Designing a minibinder against a bacterial four-helix bundle protein

Our target was a bacterial four-helix bundle protein, or possibly one domain of it. The site was a largely helical surface, with hydrophobic side chains in the middle, charged ones around them, and both ends of the chain nearby.

Target sequence: MNQQQNPKESDWKQFRKMVPGLRERYLEETIPYIQDVLNDKNRTPTQRFWDTYKKMEKTGRILEDCLDGHSRSKMEMYMSLMFRYGLLKDEDLKHFSEELQDNLQRIRGFWER

Starting minibinder, 84 residues: PPGELSPAELKQALKELAGYTIEMAEKKLREGNISDEEKQNLFDQIDFTKDHANRFIADSDNDADAEEMREVIRDLEAIRRRLQ

Predicted structure:
Amino acid sequence: MNQQQNPKESDWKQFRKMVPGLRERYLEETIPYIQDVLNDKNRTPTQRFWDTYKKMEKTGRILEDCLDGHSRSKMEMYMSLMFRYGLLKDEDLKHFSEELQDNLQRIRGFWER
Amino acid sequence: PPGELSPAELKQALKELAGYTIEMAEKKLREGNISDEEKQNLFDQIDFTKDHANRFIADSDNDADAEEMREVIRDLEAIRRRLQ
């Protein structure tokens, strides 16, 4: 039987400390893909403009949904989505309590029960 | 690349969040004596999940997936009412 636990203060502090780096990591990894579209000579100028616009718009949506505006009450929900999107990795999770890591695994498998 | 999920993967992720949220709320209802802070935390989690589900529906071009998410939203609304 799984028990809900509120996020520990140490986990919340670790999360807030980590997020700025996660944001920069995501953007550093993503900007080259945006540049590839913008510079793709196999696309017409019209295609380059609108495809670039759409890719930046998707990136901005991820920033809004996952990397900005966090609250303690929603921390585990954000982390669950961030993990699904590949913004948070297994190695990042090792900095958090075993309790939090276990809760994130429970979220991942919950629908399968 | 990071930041990308298929519609099917996103649907599954949102169903997982909803199931978890509903279970937490049901546990608190069974225990009784829910503090105002605990209730507000559950409302925040329910509203987070509903907001994402609604956006999924708005973006979806698959009627079956959209209907699945409407069912998720109805379940979240039901548990929210029980917490009030």
């Amino acid at each position: 039987m799984n028990q809900q636990q509120n996020p520990k203060e140490s986990d919340w502090k670790q999360f807030r400390k980590m997020v700025p780096g996660l944001r920069e990591r995501y953007l550093e990894e993503t900007i080259p893909y945006i540049q590839d579209v913008l510079n793709d000579k196999n696309r017409t100028p019209t295609q380059r403009f609108w495809d670039t616009y759409k890719k930046m718009e998707k990136t901005g949506r991820i920033l809004e949904d996952c990397l900005d505006g966090h609250s303690r009450s929603k921390m585990e929900m954000y982390m669950s989505l961030m993990f699904r999107y590949g913004l948070l990795k297994d190695e990042d999770l090792k900095h958090f309590s075993e309790e939090l890591q276990d809760n994130l695994q429970r979220i991942r498998g919950f629908w399968e029960r | 690349p990071p930041g990308e999920l298929s519609p099917a993967e996103l649907k599954q992720a949102l169903k997982e969040l909803a199931g978890y949220t509903i279970e937490m709320a049901e546990k608190k209802l069974r225990e009784g004596n829910i503090s105002d802070e605990e209730k507000q935390n559950l409302f925040d989690q329910i509203d987070f999940t509903k907001d994402h589900a609604n956006r999924f529906i708005a973006d979806s071009d698959n009627d079956a997936d959209a209907e699945e998410m409407r069912e998720v939203i109805r379940d979240l609304e039901a548990i929210r009412r029980r917490l009030q």

Every structure and binding outcome here was computed, and none was measured. A script chose mutations in the binder, and each variant was compared with the best design so far, the template. At the start, the binder's first two helices and its N-terminal loop faced the target.

1. Following Q12R, K15Q and Q45W, the binder was predicted to bind much more weakly. On the second helix, Gln45 had hydrogen-bonded to the backbone of target Ser73 and touched Met77. Tryptophan lost that bond and lay against Glu76, Met77 and Ile107, while binder Leu17 came off Met77. Gln15 newly reached target Trp111, and position 12 stayed marginal. The large ring may have disturbed its neighbours, but no mutation could be singled out.

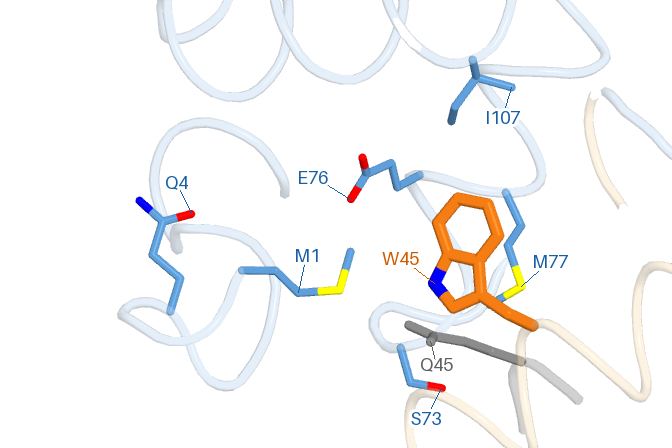
Q45W near target Ser73, Glu76, Met77 and Ile107, with the old side chain gray, the new one orange and target residues blue. The close-ups each come from a single predicted structure, whose polar contacts are dashed; some don't hold up in repeat predictions, and the text doesn't count them.

2. L17M, Q45W and H52F were expected to leave the complex about as strong as before. This time Trp45 kept the bond to the target's Ser73 backbone. Met17 touched target Met77 and Leu81 as leucine had, and Phe52 took over histidine's contacts with Asp65 and Leu81. The new side chains apparently did the same jobs as the old.

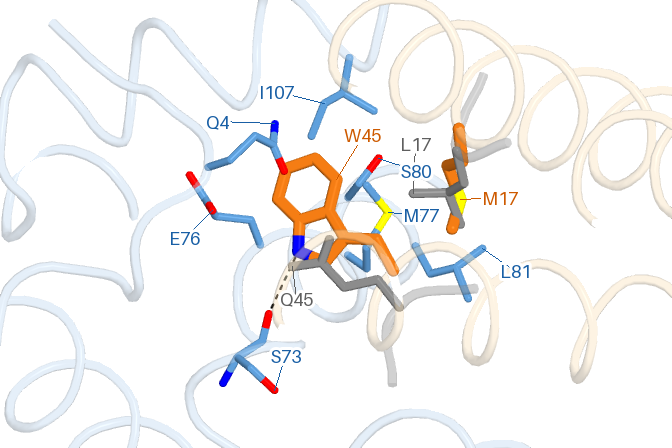
Q45W and L17M with target Ser73, Glu76, Met77 and Leu81.

3. With A13Q, M24D and D59W, the binder came out likely looser than the template. Trp59 rested on target Arg61 but could not replace aspartate's salt bridge. Asp24 lost methionine's contact with target Gln4, and position 13 moved from Arg84 to Trp111. The whole binder shifted, breaking the salt bridges from its Glu4 to Lys55 and its Glu16 to Arg84, which plausibly contributed.

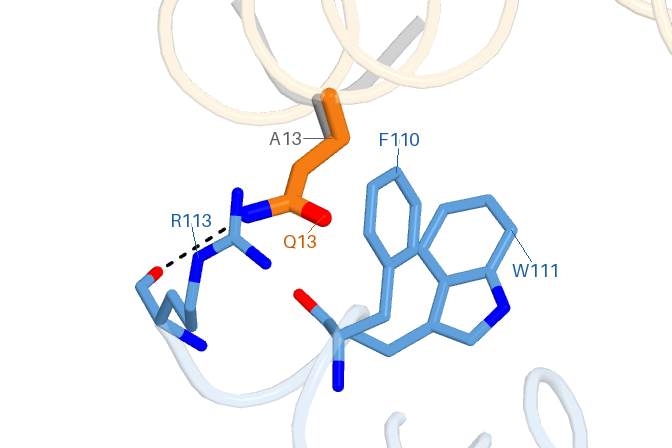
A13Q near target Phe110, Trp111 and Arg113, with the old binder laid onto the new pose.

4. In our calculations, K15Y, K27L and F48V were predicted to weaken binding. Phe48, on the second helix, had nestled among target Lys74, Met77, Tyr78 and Leu81, and the smaller valine no longer reached Met77 or Leu81. Tyr15 and Leu27 picked up contacts with target Arg113 and Met1, but these peripheral gains probably could not repay lost hydrophobic packing at the centre.

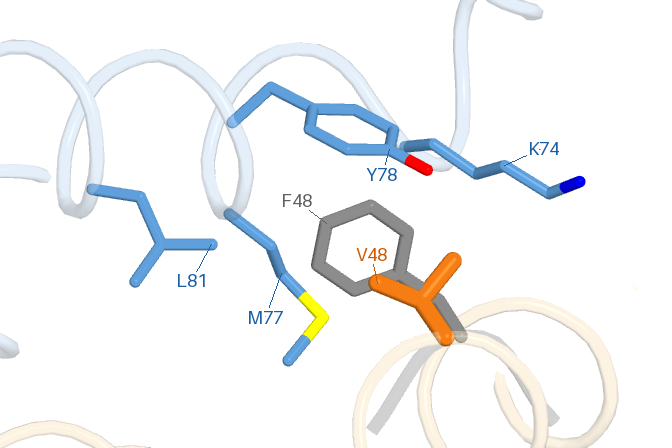
F48V among target Lys74, Met77, Tyr78 and Leu81.

5. In the P1F, L5E and E23Q variant, predicted recognition of the target was far poorer. No reliable bound arrangement emerged, so we had only the old contacts to go on. Binder Pro1 had touched target Tyr33, Glu23 had touched Phe110, and Leu5 had lain against Arg84 and Tyr85. Putting a charge in place of that leucine may have unseated the N-terminal loop.

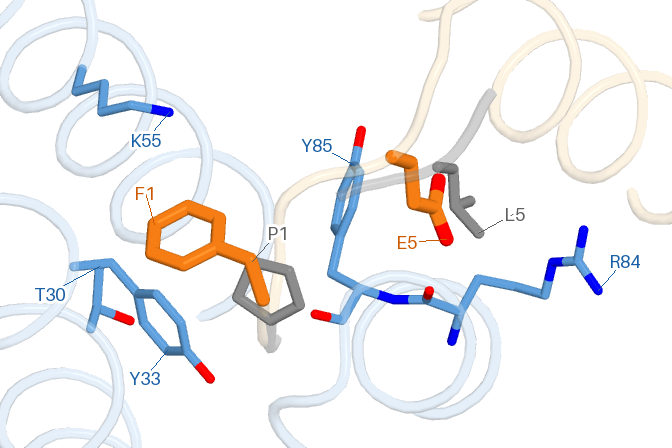
L5E and P1F with target Tyr33, Lys55, Arg84 and Tyr85.

6. After E16F, N41Q and F48V, modelled binding was much weaker, and the binder could not be placed with confidence. Glu16, on the first helix, had formed a salt bridge with target Arg84, which phenylalanine cannot do. Asn41 had touched target Ser73. Since valine again replaced the central Phe48, both helices had presumably lost a foothold.

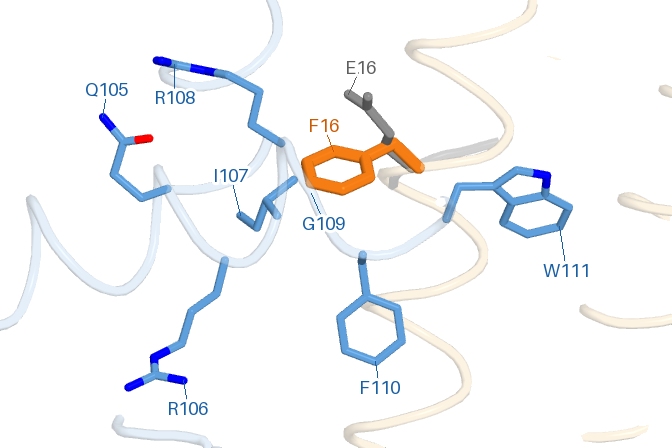
E16F near target Ile107, Arg108, Phe110 and Trp111, with the variant laid onto the earlier design's pose.

7. G3D, Q45R and H52R were expected to leave the strength of the complex roughly unchanged. The arginines found acidic partners on the target, Arg45 pairing with Glu76 and Arg52 with Asp65. However, Arg45 gave up the Ser73 bond, Arg52 left Leu81, and Asp3 lost glycine's backbone hydrogen bond to target Tyr85. Gains and losses may have cancelled.

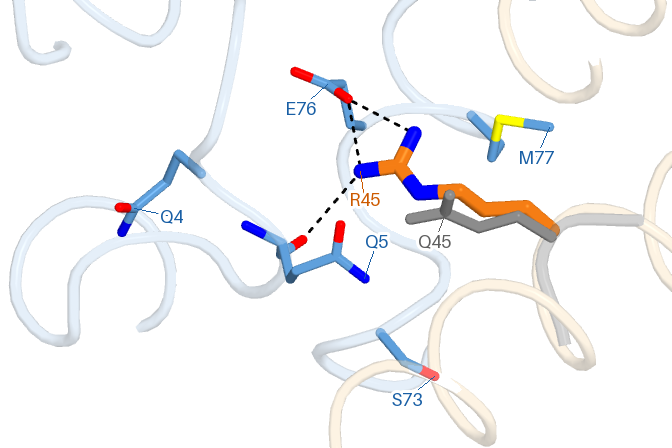
Q45R with target Gln5, Ser73, Glu76 and Met77.

8. K27R, D44V and D59V left the binder likely far looser than the template. Val44 still touched target Lys74 but could not make aspartate's hydrogen bond to Ser73. Val59 lost the salt bridge to target Arg61, and Arg27 found no lasting partner. The second helix seemed to need its polar contacts at both ends.

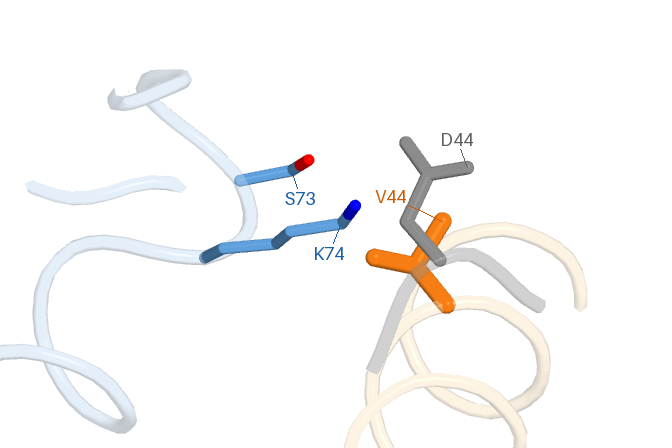
D44V beside target Ser73 and Lys74.

9. M24G, D44Q and Q45D were predicted to weaken binding sharply. Gln44 kept the hydrogen bond to target Ser73 but left Lys74, while Asp45 lost the Ser73 backbone bond and brought a negative charge near Glu76. Gly24 barely reached target Gln4, and glycine tends to destabilise a helix. Any of these could have contributed.

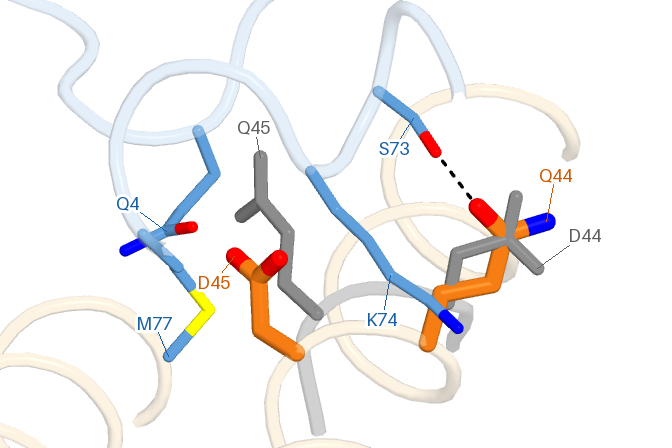
Q45D and D44Q with target Gln4, Ser73, Lys74 and Met77.

10. For the G3D, G19A and Q45R variant, computed recognition was poorer. Asp3 again lost the bond to target Tyr85, and Arg45 again paired with Glu76. Ala19 gained contact with target Phe110, while binder Pro2 left Tyr26. Compared with variant 7, this one lacked Arg52 and carried Ala19, so either the arginine had been compensating or the alanine carried a cost.

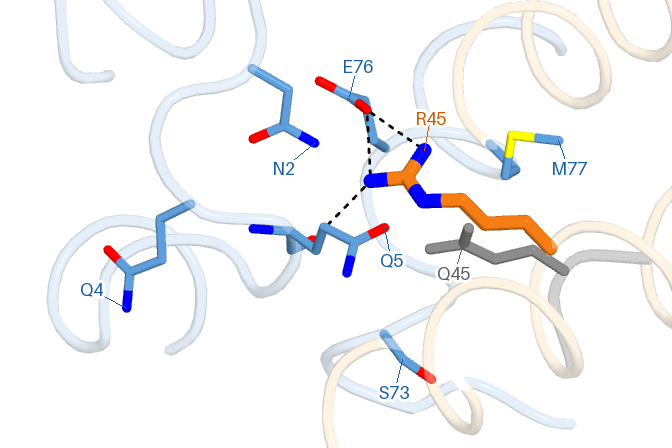
Q45R with target Gln4, Gln5, Ser73, Glu76 and Met77.

11. Following P2A, K15Q and T21I, the binder was predicted to bind more strongly, and this became the template. Threonine at position 21, on the first helix, had only grazed target Met77. Isoleucine packed against it, and binder Tyr20 joined in. Gln15 reached target Trp111, where lysine had had no partner, and Ala2 kept Tyr26 while giving up Glu29. Better burial of Met77 was an attractive explanation, though no variant isolated it.

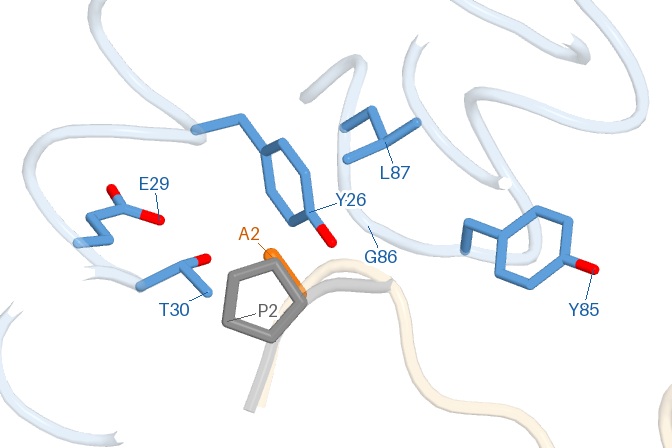
P2A near target Tyr26, Glu29 and Tyr85.

12. E16Q, Q45H and H52T were expected to weaken the complex greatly, and yielded no dependable bound structure. In the template, Glu16 had paired with target Arg84 and hydrogen-bonded to the Gly109 backbone. Glutamine has much the same shape without the charge. Threonine was also probably too short to cover target Asp65 and Leu81 as His52 had, and position 45 had been touching Met77.

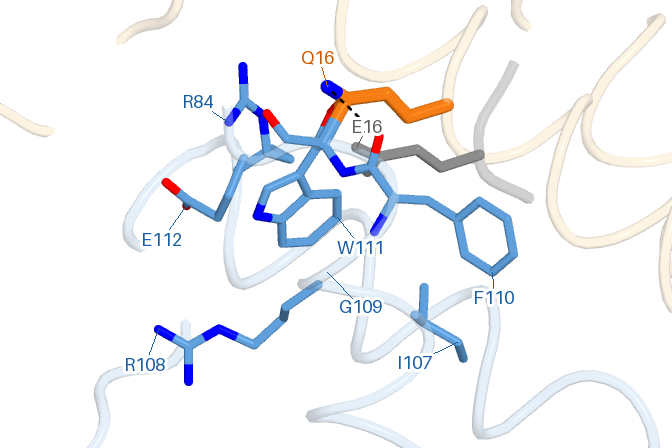
E16Q near target Arg84, Arg108 and Gly109.

13. With E23Y, N41T and Q45W, the binder came out likely tighter than the template, and replaced it. Trp45 lay on target Met77 and restored the Ser73 backbone bond, which Gln45 had lost in the template. Tyr23 offered target Phe110 an aromatic partner in place of glutamate. Thr41 gave up asparagine's bond to the target's Gln4 backbone, and binder Asp75 gained a salt bridge to Arg113. Given variants 1 and 2, any benefit from tryptophan seemed to depend on the mutations around it.

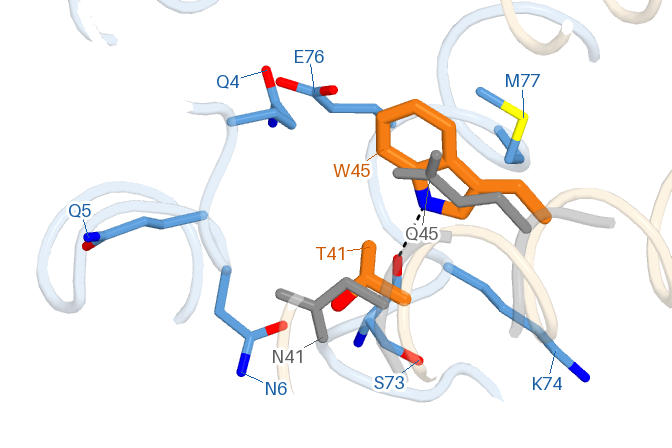
Q45W and N41T with target Gln4, Asn6, Ser73 and Met77.

14. In our calculations, E4D, A13L and E31D were predicted to weaken binding. The shorter Asp4 switched its salt bridge from target Lys55 to Lys58, and Asp31 no longer reached Met1. Leu13 added target Leu81 to alanine's contact with Arg84, but binder His52 lost Leu81. The extra bulk may simply have displaced an existing contact.

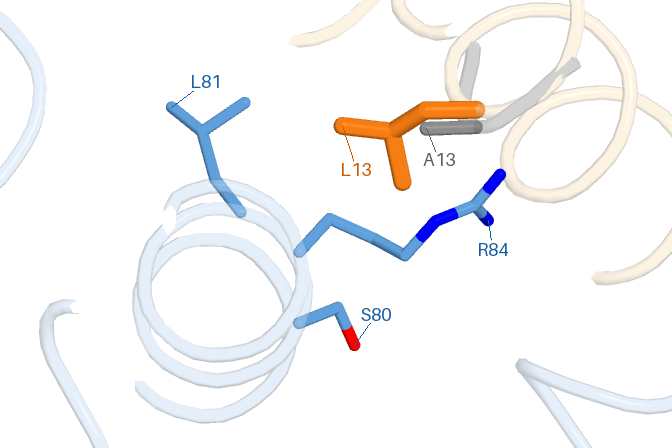
A13L with target Ser80, Leu81 and Arg84.

15. In the E16Q, M24Y and T41N variant, predicted recognition was far poorer, with no trustworthy placement of the binder. Met24 and Thr41 had made little or no contact, and asparagine had occupied position 41 in earlier templates. Suspicion therefore fell on losing Glu16's salt bridge to target Arg84, although a bulky Tyr24 could also have interfered.

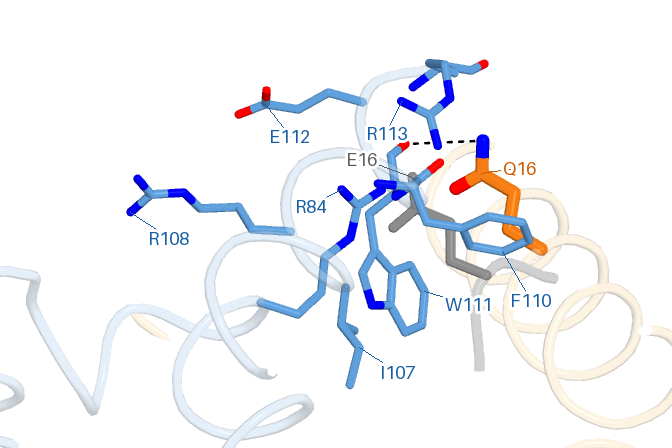
E16Q near target Arg84, Arg108 and Trp111.

16. After L10W, L17H and R55G, modelled binding was much weaker, and the binder's position was uncertain. Leu17 had packed against target Met77 and Ile107, a greasy patch probably ill suited to polar histidine. Glycine removed Arg55's salt bridge to target Asp65, and tryptophan added considerable bulk where Leu10 had just brushed Leu81 and Tyr85.

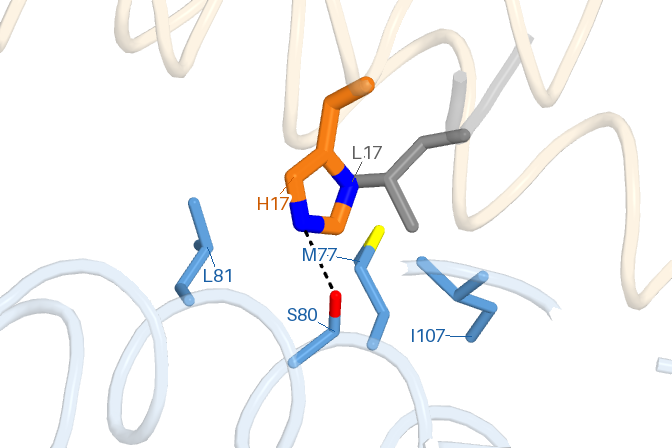
L17H among target Met77, Ser80, Leu81 and Ile107.

17. E4R, E9P and K28V were expected to weaken the complex severely, and no convincing bound model appeared. Glu4 had paired with target Lys55, so arginine there could have turned attraction into repulsion. Glu9 had scarcely touched the target, but proline could have distorted the first helix. Lys28 had rested on target Gln3.

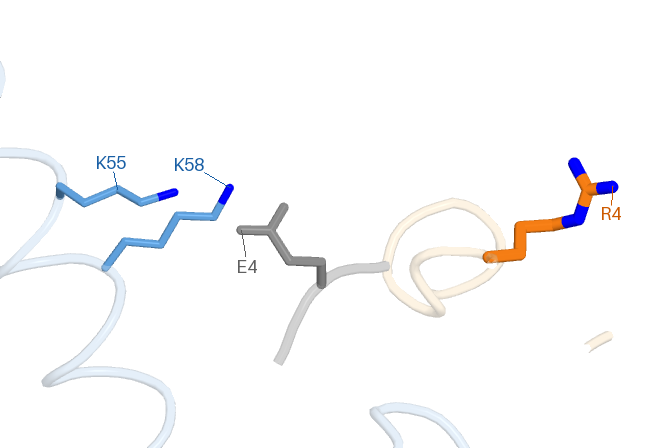
E4R near target Lys55 and Lys58, with the variant laid onto the earlier design's pose.

18. Q15W, M24N and W45Y left the binder likely looser than the template. Tyr45 stayed on target Met77 but lost tryptophan's bond to the Ser73 backbone. Binder Ile21 also came off Met77, and Asp75 lost Arg113. Trp15 touched target Trp111 as glutamine had, and Asn24 gained Gln4. An aromatic ring alone apparently did not reproduce what Trp45 had offered.

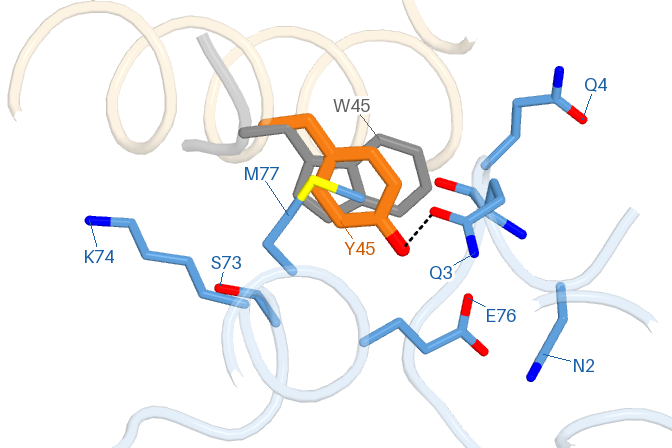
W45Y with target Gln4, Ser73, Glu76 and Met77.

The best design was variant 13, carrying P2A, K15Q, T21I, E23Y, N41T and Q45W. It was predicted to bind more strongly than the starting design, with a confidently modelled interface.

Final sequence: PAGELSPAELKQALQELAGYIIYMAEKKLREGNISDEEKQTLFDWIDFTKDHANRFIADSDNDADAEEMREVIRDLEAIRRRLQ

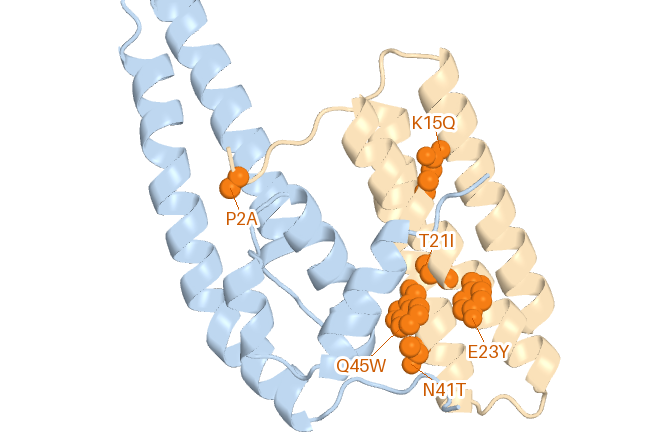
The whole final complex, with the target pale blue, the binder pale orange and side chains that differ from the start as orange spheres.

So what did this target want? Mutations always came in groups, so each preference remained an inference. The predictions favored a hydrophobic centre over target Met77, Leu81 and Ile107, supplied by binder Leu17, Tyr20, Ile21 and a large ring at Phe48. They favored Trp45 in the right company, covering Met77 while bonding to the Ser73 backbone, with Tyr23 against Phe110 and Gln15 against Trp111. Position 52 appeared to accept histidine, phenylalanine or arginine.

Around that centre, the predictions favored matched charges: binder Glu16 for target Arg84, Glu4 for Lys55, Arg55 for Asp65 and Asp59 for Arg61, along with Asp44 bonding to Ser73. Every variant that replaced Glu16 lost a reliable bound structure. In the binder's loop, Gly3 and Leu5 held on to target Tyr85. The predictions argued against removing or reversing those charges, shrinking Phe48, making positions 5 or 17 polar, enlarging Ala13, and putting glycine or proline into the helices.